Designing an antibody Fv against Arabidopsis POT1C

The surface this Fv covers is a patch of beta strands and adjoining loops on Protection of telomeres protein 1c (POT1C) from Arabidopsis thaliana. All structures and binding outcomes here are computer predictions, not measurements.

Target sequence: MAKKRDSPKLIKIKDAIKLINQEVSLIGIVLEQREPKQCRNNDWICTLRIIDDTYPSPGLTVNVYSRTLEQLPQIKNHDDMILFTRIKMQTFDSGKRVNAACSRWVSSFALFEGEDLILHADEDTSAVFVWDGTDAPPASILAK

Starting design: VH: QLQLQESGPGLVKPSETLSLTCTVSGDSISSSSYNWGWIRQPPGKGLEWIGEIKHSGSTYYNPSLKSRVTISVDTSKNQFSLKLSSVTAADTAVYYCARETTLDEYLGDYWFDYWGQGTLVTVSS VL: SYVLTQPPSVSVAPGQTARITCGGNNIDYTSVHWYQQPPGQAPVVVVYDDESRPSGIPERFSGSNSGNTATLTISRVEAGDEAVYYCQVYDSSSDHYVFGGGTKLTVL

The two are predicted to dock like this:
Amino acid sequence: MAKKRDSPKLIKIKDAIKLINQEVSLIGIVLEQREPKQCRNNDWICTLRIIDDTYPSPGLTVNVYSRTLEQLPQIKNHDDMILFTRIKMQTFDSGKRVNAACSRWVSSFALFEGEDLILHADEDTSAVFVWDGTDAPPASILAK
Amino acid sequence: QLQLQESGPGLVKPSETLSLTCTVSGDSISSSSYNWGWIRQPPGKGLEWIGEIKHSGSTYYNPSLKSRVTISVDTSKNQFSLKLSSVTAADTAVYYCARETTLDEYLGDYWFDYWGQGTLVTVSS
Amino acid sequence: SYVLTQPPSVSVAPGQTARITCGGNNIDYTSVHWYQQPPGQAPVVVVYDDESRPSGIPERFSGSNSGNTATLTISRVEAGDEAVYYCQVYDSSSDHYVFGGGTKLTVL
Repeated sequence: MAKKRDSPKLIKIKDAIKLINQEVSLIGIVLEQREPKQCRNNDWICTLRIIDDTYPSPGLTVNVYSRTLEQLPQIKNHDDMILFTRIKMQTFDSGKRVNAACSRWVSSFALFEGEDLILHADEDTSAVFVWDGTDAPPASILAK
Repeated sequence: QLQLQESGPGLVKPSETLSLTCTVSGDSISSSSYNWGWIRQPPGKGLEWIGEIKHSGSTYYNPSLKSRVTISVDTSKNQFSLKLSSVTAADTAVYYCARETTLDEYLGDYWFDYWGQGTLVTVSS
Repeated sequence: SYVLTQPPSVSVAPGQTARITCGGNNIDYTSVHWYQQPPGQAPVVVVYDDESRPSGIPERFSGSNSGNTATLTISRVEAGDEAVYYCQVYDSSSDHYVFGGGTKLTVL
């Protein structure tokens, strides 16, 4: 029997860093992007540092993998937002540091340019959201 | 608190097999966070990576040595070992074991964050 | 196979800044790691991932990687910094690790 796919359950970064070896979905503001590197099997990686209102410092490092350089997130502006779906929380340095991996098989991302994003907190307005990724944004983000 | 210690014969005859063991204390060799590697340094010369083994038993070797190298792990003793066959005088070196770490396992990009003190192996008749 | 080029030696006066280079084609597409090897001792990582320092390494050790050159910078050099320094990368095309030839830092 086919299973219906539920909307991603978003959590805050402060809660995500406690869920080691688990897949999480989260949204954050991109503070910095490291230049792309090559890795095993000639895949590509870029490294982002993202924040949200619960974890504004030091931020969460997310390693994003792709087959080609062009498939990596193309961060254009300070404060662009990114939605990650099913990224894996990891530790390194004997558990002293936490990062996350956005794999090219199970994970996805959607990049939202900051100049096109408007979020409102009350019921009388709707969030305006320009989607530039492969997955539809969660309905809860659009309503908020 | 993590310590790595090389052990094995310091003298090996040409054409024989060099065999070394690295004993790990203060951490588990079964940890999926790390690889375990061998690096050598001929006297007065630079460093050369020999190969690595993961806790799973998967191995990767320097292409220039691959036909002669076997690295294995014994999780019950918290040890990993190097065998280098058909040695010549060119294989005379200080041999180091090391722990390898990375920002992400998928990268393949590791660095050597803890080293043993090294053991000199001389290949001579 | 991928080749890393380091100068064989660098001399610097105490208190000054030493810069040790590691050259390679498109080395900025790789992460560069740096090791200090004092005479008669095992190497110790002093910089990893281009610019990060392990715990216990003084802030006067720093790294950079741009274009075809990675650089280890040691500010306020002390006599105890006298050692051979190696750069190291992962060669993704042949799936192995490559060290530079080493640079002997002399503090005069």

Numbering runs sequentially along each chain, without an antibody scheme. Binder residues are marked VH or VL, and all others belong to the target. Each step mutates the current lead, the best design so far, and is compared with it.

Step 1 is VH G108W in CDR-H3. The starting design has no reliable placement on the target, so the glycine has no assignable contacts. The modelled interaction gets weaker, and the mutation is dropped. The variant cannot be placed either, which leaves the cause open.

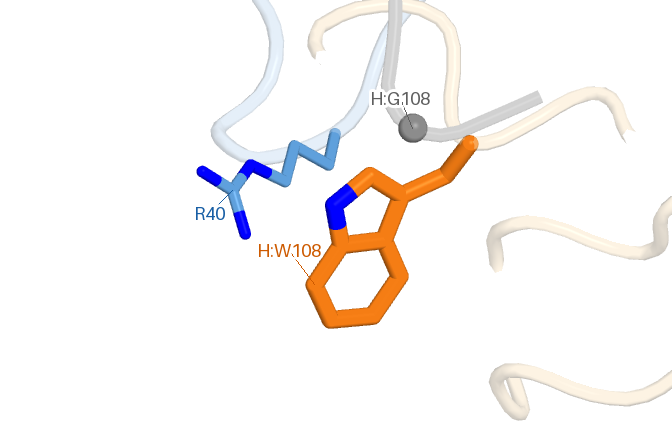
VH G108W near target Arg40, with the old residue in gray, the new in orange and the target in blue. Throughout, dashed lines are the polar contacts of just the one model drawn; the text follows the consensus of the predictions, so the two can differ.

Step 2, VL Y48S, changes a framework tyrosine whose partners are likewise unknown. The result is a weaker modelled interaction, so the starting design stays. Docking remains too uncertain to say why.

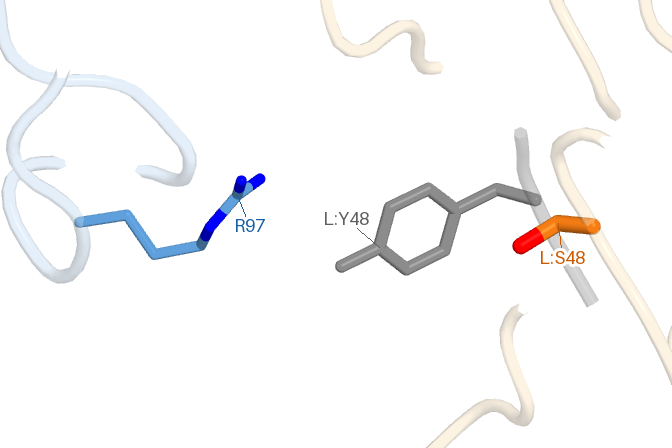
VL Y48S with target Arg97.

Step 3 combines VH D104I/VL Y48W, at CDR-H3 and framework positions with no defined contacts. The pair weakens the modelled interaction and is discarded. There is no trustworthy complex to interpret, and either mutation could be responsible.

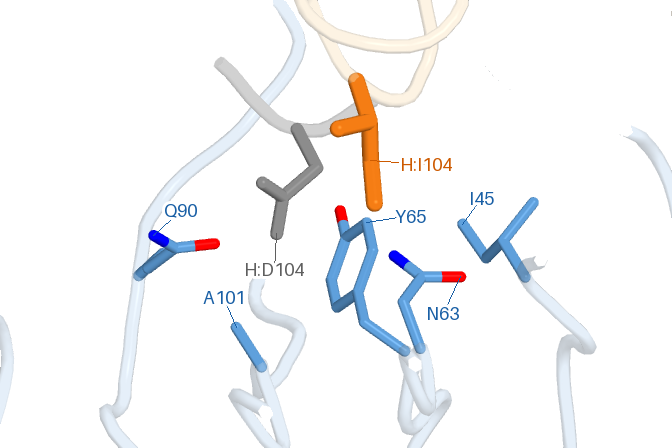
VH D104I among target Ile45, Asn63, Tyr65 and Gln90.

Step 4 is VH L107F/VL Y48F, again in CDR-H3 and the framework, where neither old residue has known partners. The modelled interaction gets much stronger, and this becomes the current lead. The Fv now has a defined position, with VH Phe107 against Lys37 and Ile45, and VL Phe48 against Phe92. The rings plausibly anchor it by covering nonpolar surface, though their separate contributions are unknown.

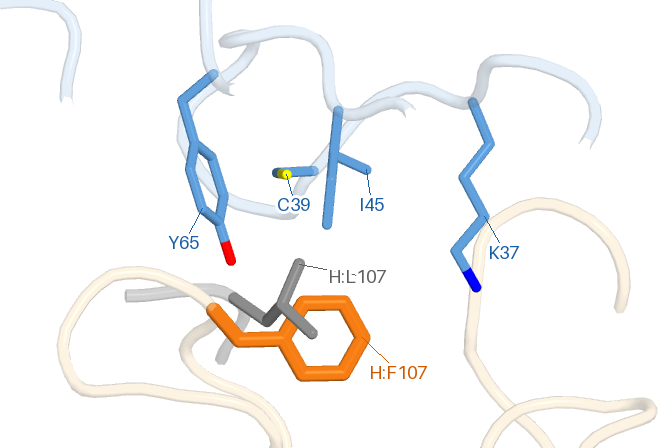
VH L107F beside target Lys37, Cys39, Ile45 and Tyr65.

Step 5, VL T30E, replaces a CDR-L1 threonine that makes no consistent target contact. The modelled interaction weakens sharply, and the threonine stays. The variant no longer docks reliably. No lost contact explains this, although a longer, charged side chain may disturb the loop.

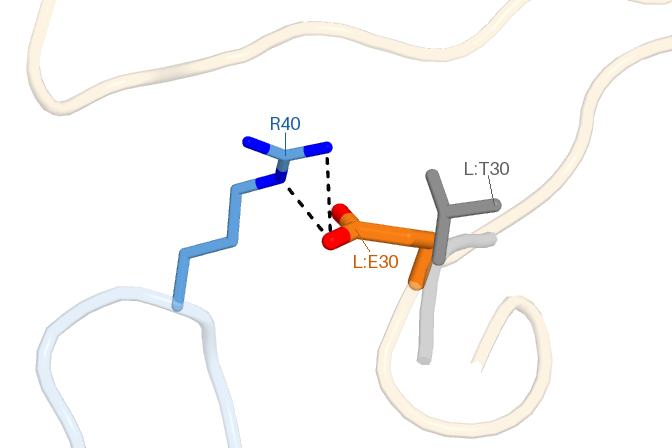
VL T30E with target Arg40.

Step 6 applies VH E52D/VL F48Y. The CDR-H2 glutamate has no steady partner, while the phenylalanine rests on Phe92. With a far weaker modelled interaction, the pair is rejected. Placement is uncertain again. The restored hydroxyl may suit the Phe92 contact poorly, but the shorter acid could also be to blame.

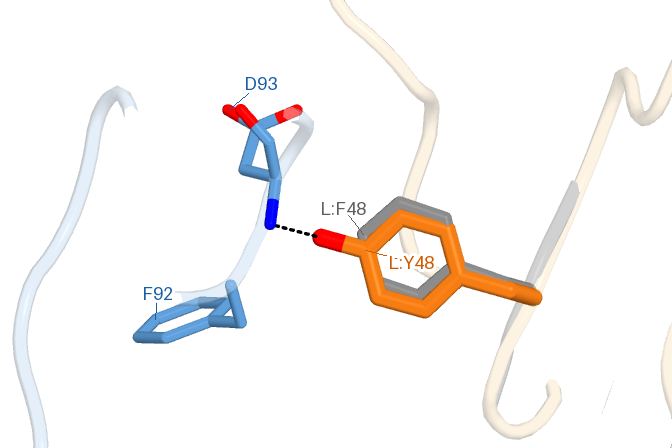
VL F48Y near target Phe92 and Asp93, with the previous binder overlaid on the new pose.

Step 7 is VH Y106F, at a CDR-H3 tyrosine lying against Tyr65, Ala101, Ser103 and Trp105. The modelled interaction comes out much weaker, so the tyrosine is kept. Only a hydroxyl is gone, yet the Fv loses its defined position, suggesting a polar role that those packing contacts do not reveal.

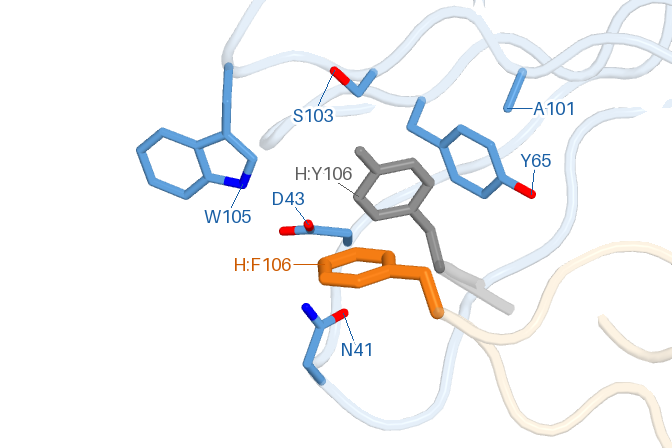
VH Y106F with target Asp43, Tyr65, Ala101, Ser103 and Trp105.

Step 8 makes VH K54Y/VL D49Y. The CDR-H2 lysine has no regular contact, while the CDR-L2 aspartate forms salt bridges with Arg34 and Lys37 and a backbone hydrogen bond to Arg34. The modelled interaction strengthens greatly, and both mutations join the current lead. VH Tyr54 hydrogen bonds to Arg40, as VL Tyr97 now does too. VL Tyr49 keeps the backbone bond, lies along Arg34 and hydrogen bonds to Thr47. Removing a positive charge near Arg40 and adding these contacts may outweigh the lost salt bridges and a lost backbone bond between VH Leu103 and Gln90.

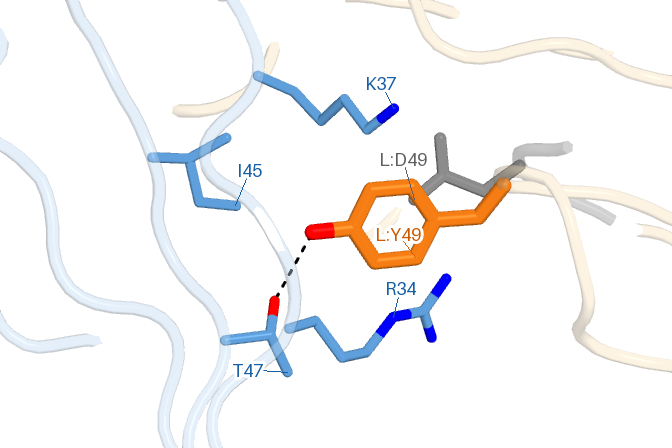
VL D49Y among target Arg34, Lys37, Ile45 and Thr47.

Step 9, VH E52V, changes a glutamate that in the current lead forms a salt bridge with Arg40. A much weaker modelled interaction follows, and the glutamate is retained. The variant has no dependable placement, probably because valine cannot offset the arginine's charge.

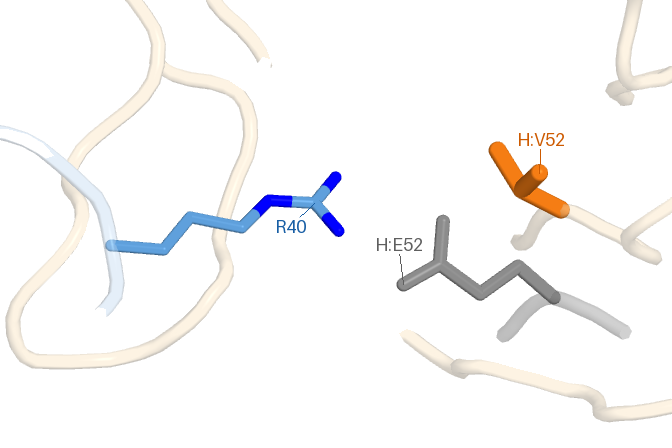
VH E52V beside target Arg40.

Step 10 is VH L103F/VL S52D. The CDR-H3 leucine only grazes Ile45, Asn63, Gln90, Phe92 and Asn99, and the CDR-L2 serine hydrogen bonds to Arg34. The modelled interaction gets stronger, making this the current lead. VH Phe103 packs against Ile45, Asn63 and Phe92 and makes a backbone hydrogen bond to Asn99, while VL Asp52 forms a salt bridge with Arg34. Fuller packing, charge pairing or both seem to cover the costs: hydrogen bonds from VH Arg99 to Ser94 and VL Ser55 to Asp93 disappear, and VL Glu51 sits near the like-charged Glu32.

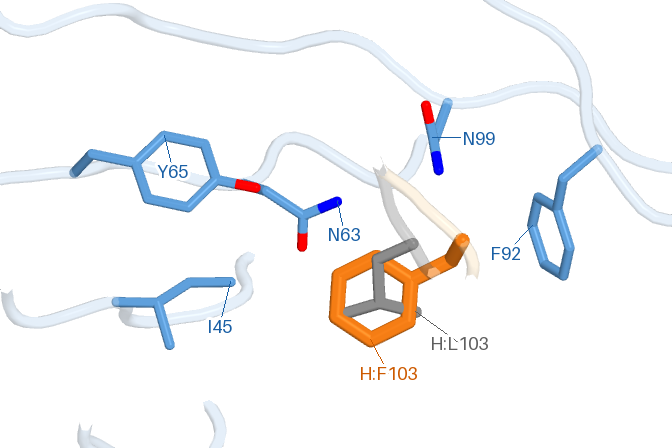
VH L103F among target Ile45, Asn63, Phe92 and Asn99.

Step 11 introduces VH T102Y/VL Y29H. The CDR-H3 threonine just brushes Phe92, and the CDR-L1 tyrosine leans on Trp44 and pairs backbones with Gln38. This leaves the modelled interaction far weaker, and neither is kept. Both new residues preserve those contacts, but VH Phe103 shifts from Ile45 to Thr47 and Thr61, VL Phe48 leaves Phe92, and VH Tyr106 loses a hydrogen bond to Asp43. The harm may therefore be indirect.

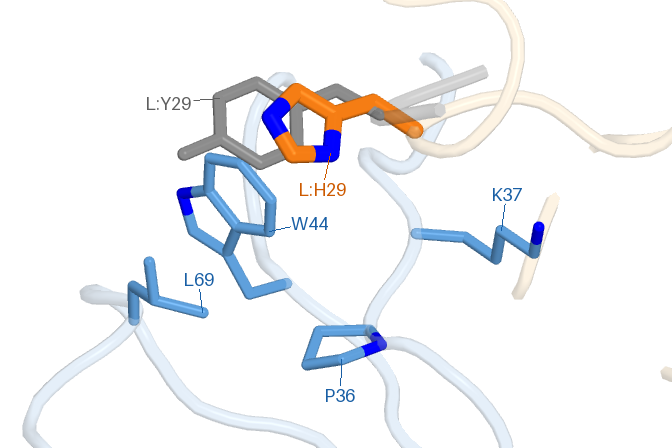
VL Y29H near target Pro36, Lys37, Trp44 and Leu69.

Step 12 is VH Y106G/VL Y90W. VH Tyr106 hydrogen bonds to Asp43 and contacts Tyr65 and Trp105, while VL Tyr90, in CDR-L3, both packs against and hydrogen bonds to Arg40. The modelled interaction weakens, and the current lead stands. The glycine scarcely reaches Cys39 and Tyr65, the tryptophan keeps only the packing, and VH Phe107 loses its contacts with Cys39 and Arg40. New CDR-H3 hydrogen bonds to Gln90, Tyr65 and Arg40 may partly compensate.

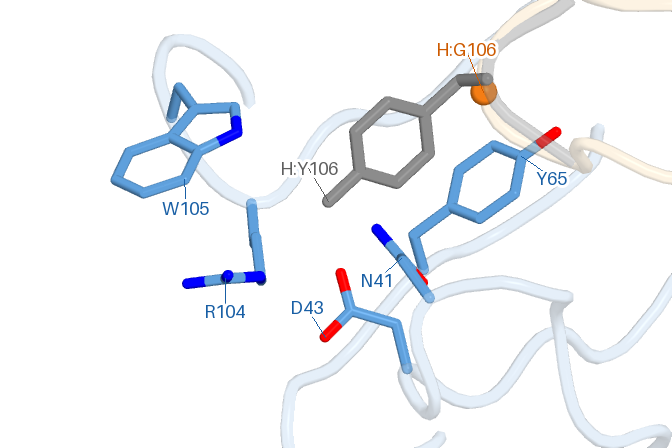
VH Y106G with target Asp43, Tyr65 and Trp105.

Step 13 pairs VH D104Q/VL Y90D, replacing an aspartate hydrogen bonded to Tyr65 and the tyrosine that holds Arg40. The modelled interaction becomes much weaker, so both are dropped. The glutamine keeps the bond and adds packing, and the new aspartate forms a salt bridge with Arg40. However, VH Phe103 loses Ile45, and VH Tyr106 loses Asp43 and Tyr65, which likely costs more than the local gains.

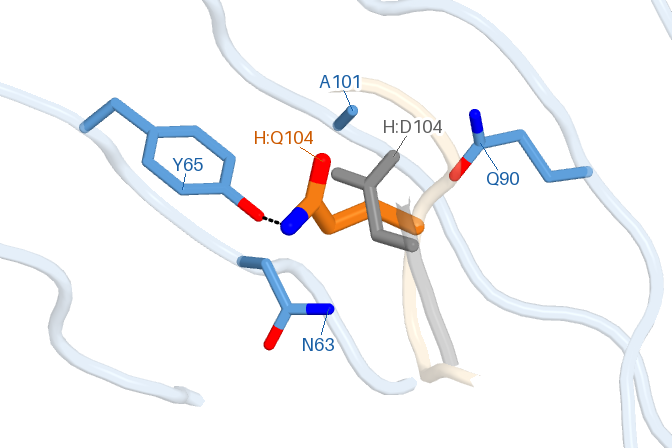
VH D104Q among target Asn63, Tyr65, Gln90 and Ala101.

Step 14, VH F103Y/VL D52S, alters the ring that meets Ile45, Asn63 and Phe92 and the aspartate paired with Arg34. The modelled interaction is far weaker, and the variant is set aside. The tyrosine trades Ile45 for Thr61, and the serine offers Arg34 only a hydrogen bond. Either change could account for the decline, which comes despite added contacts elsewhere in CDR-H3.

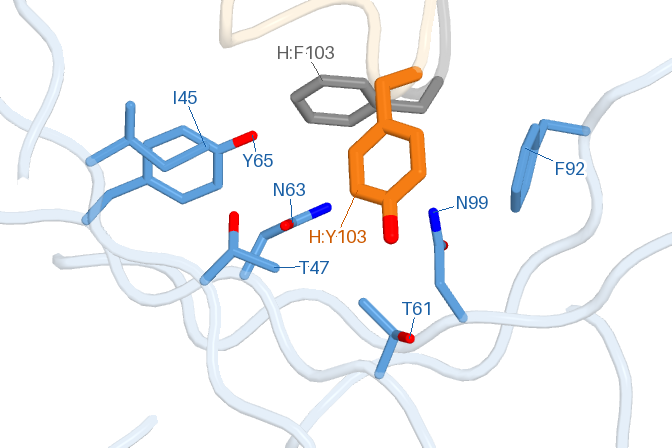
VH F103Y with target Ile45, Thr61, Asn63 and Phe92.

The best design in the series is the one from step 10, carrying VH K54Y/L103F/L107F and VL Y48F/D49Y/S52D. Its modelled interaction is much stronger than the starting design's, and its interface is confidently predicted.

Final design: VH: QLQLQESGPGLVKPSETLSLTCTVSGDSISSSSYNWGWIRQPPGKGLEWIGEIYHSGSTYYNPSLKSRVTISVDTSKNQFSLKLSSVTAADTAVYYCARETTFDEYFGDYWFDYWGQGTLVTVSS VL: SYVLTQPPSVSVAPGQTARITCGGNNIDYTSVHWYQQPPGQAPVVVVFYDEDRPSGIPERFSGSNSGNTATLTISRVEAGDEAVYYCQVYDSSSDHYVFGGGTKLTVL

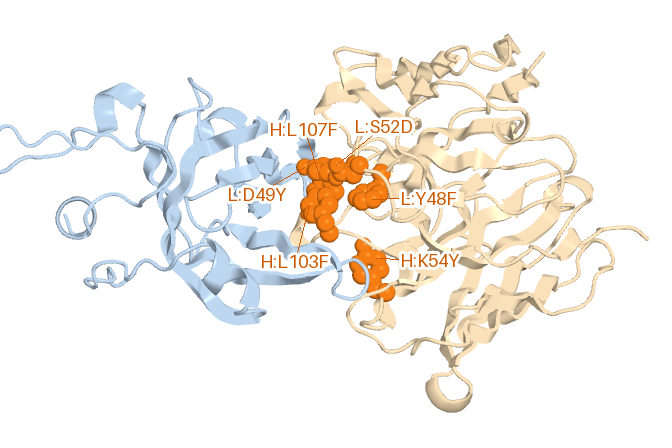
The final complex, with the target pale blue, the binder pale orange and side chains that differ from the start as orange spheres.

For this surface, the predictions favor an aromatic core: phenylalanines at VH 103 and VH 107 over Ile45, another at VL 48 against Phe92, and a tyrosine at VH 106, whose ring meets Tyr65 and Trp105 and which hydrogen bonds to Asp43. The phenylalanines all arrive in double mutations, so their individual value is inferred.

Around the target's arginines, the predictions favor acids combined with tyrosines. Arg40 is held by VH Glu52, VH Tyr54, VL Tyr90 and VL Tyr97, and Arg34 by VL Tyr49, VL Glu51 and VL Asp52. They disfavor valine at VH 52, glutamate at VL 30, removing the hydroxyl at VH 106, and combinations that pull VH 103 away from Ile45, even when the mutated residues' own contacts look attractive.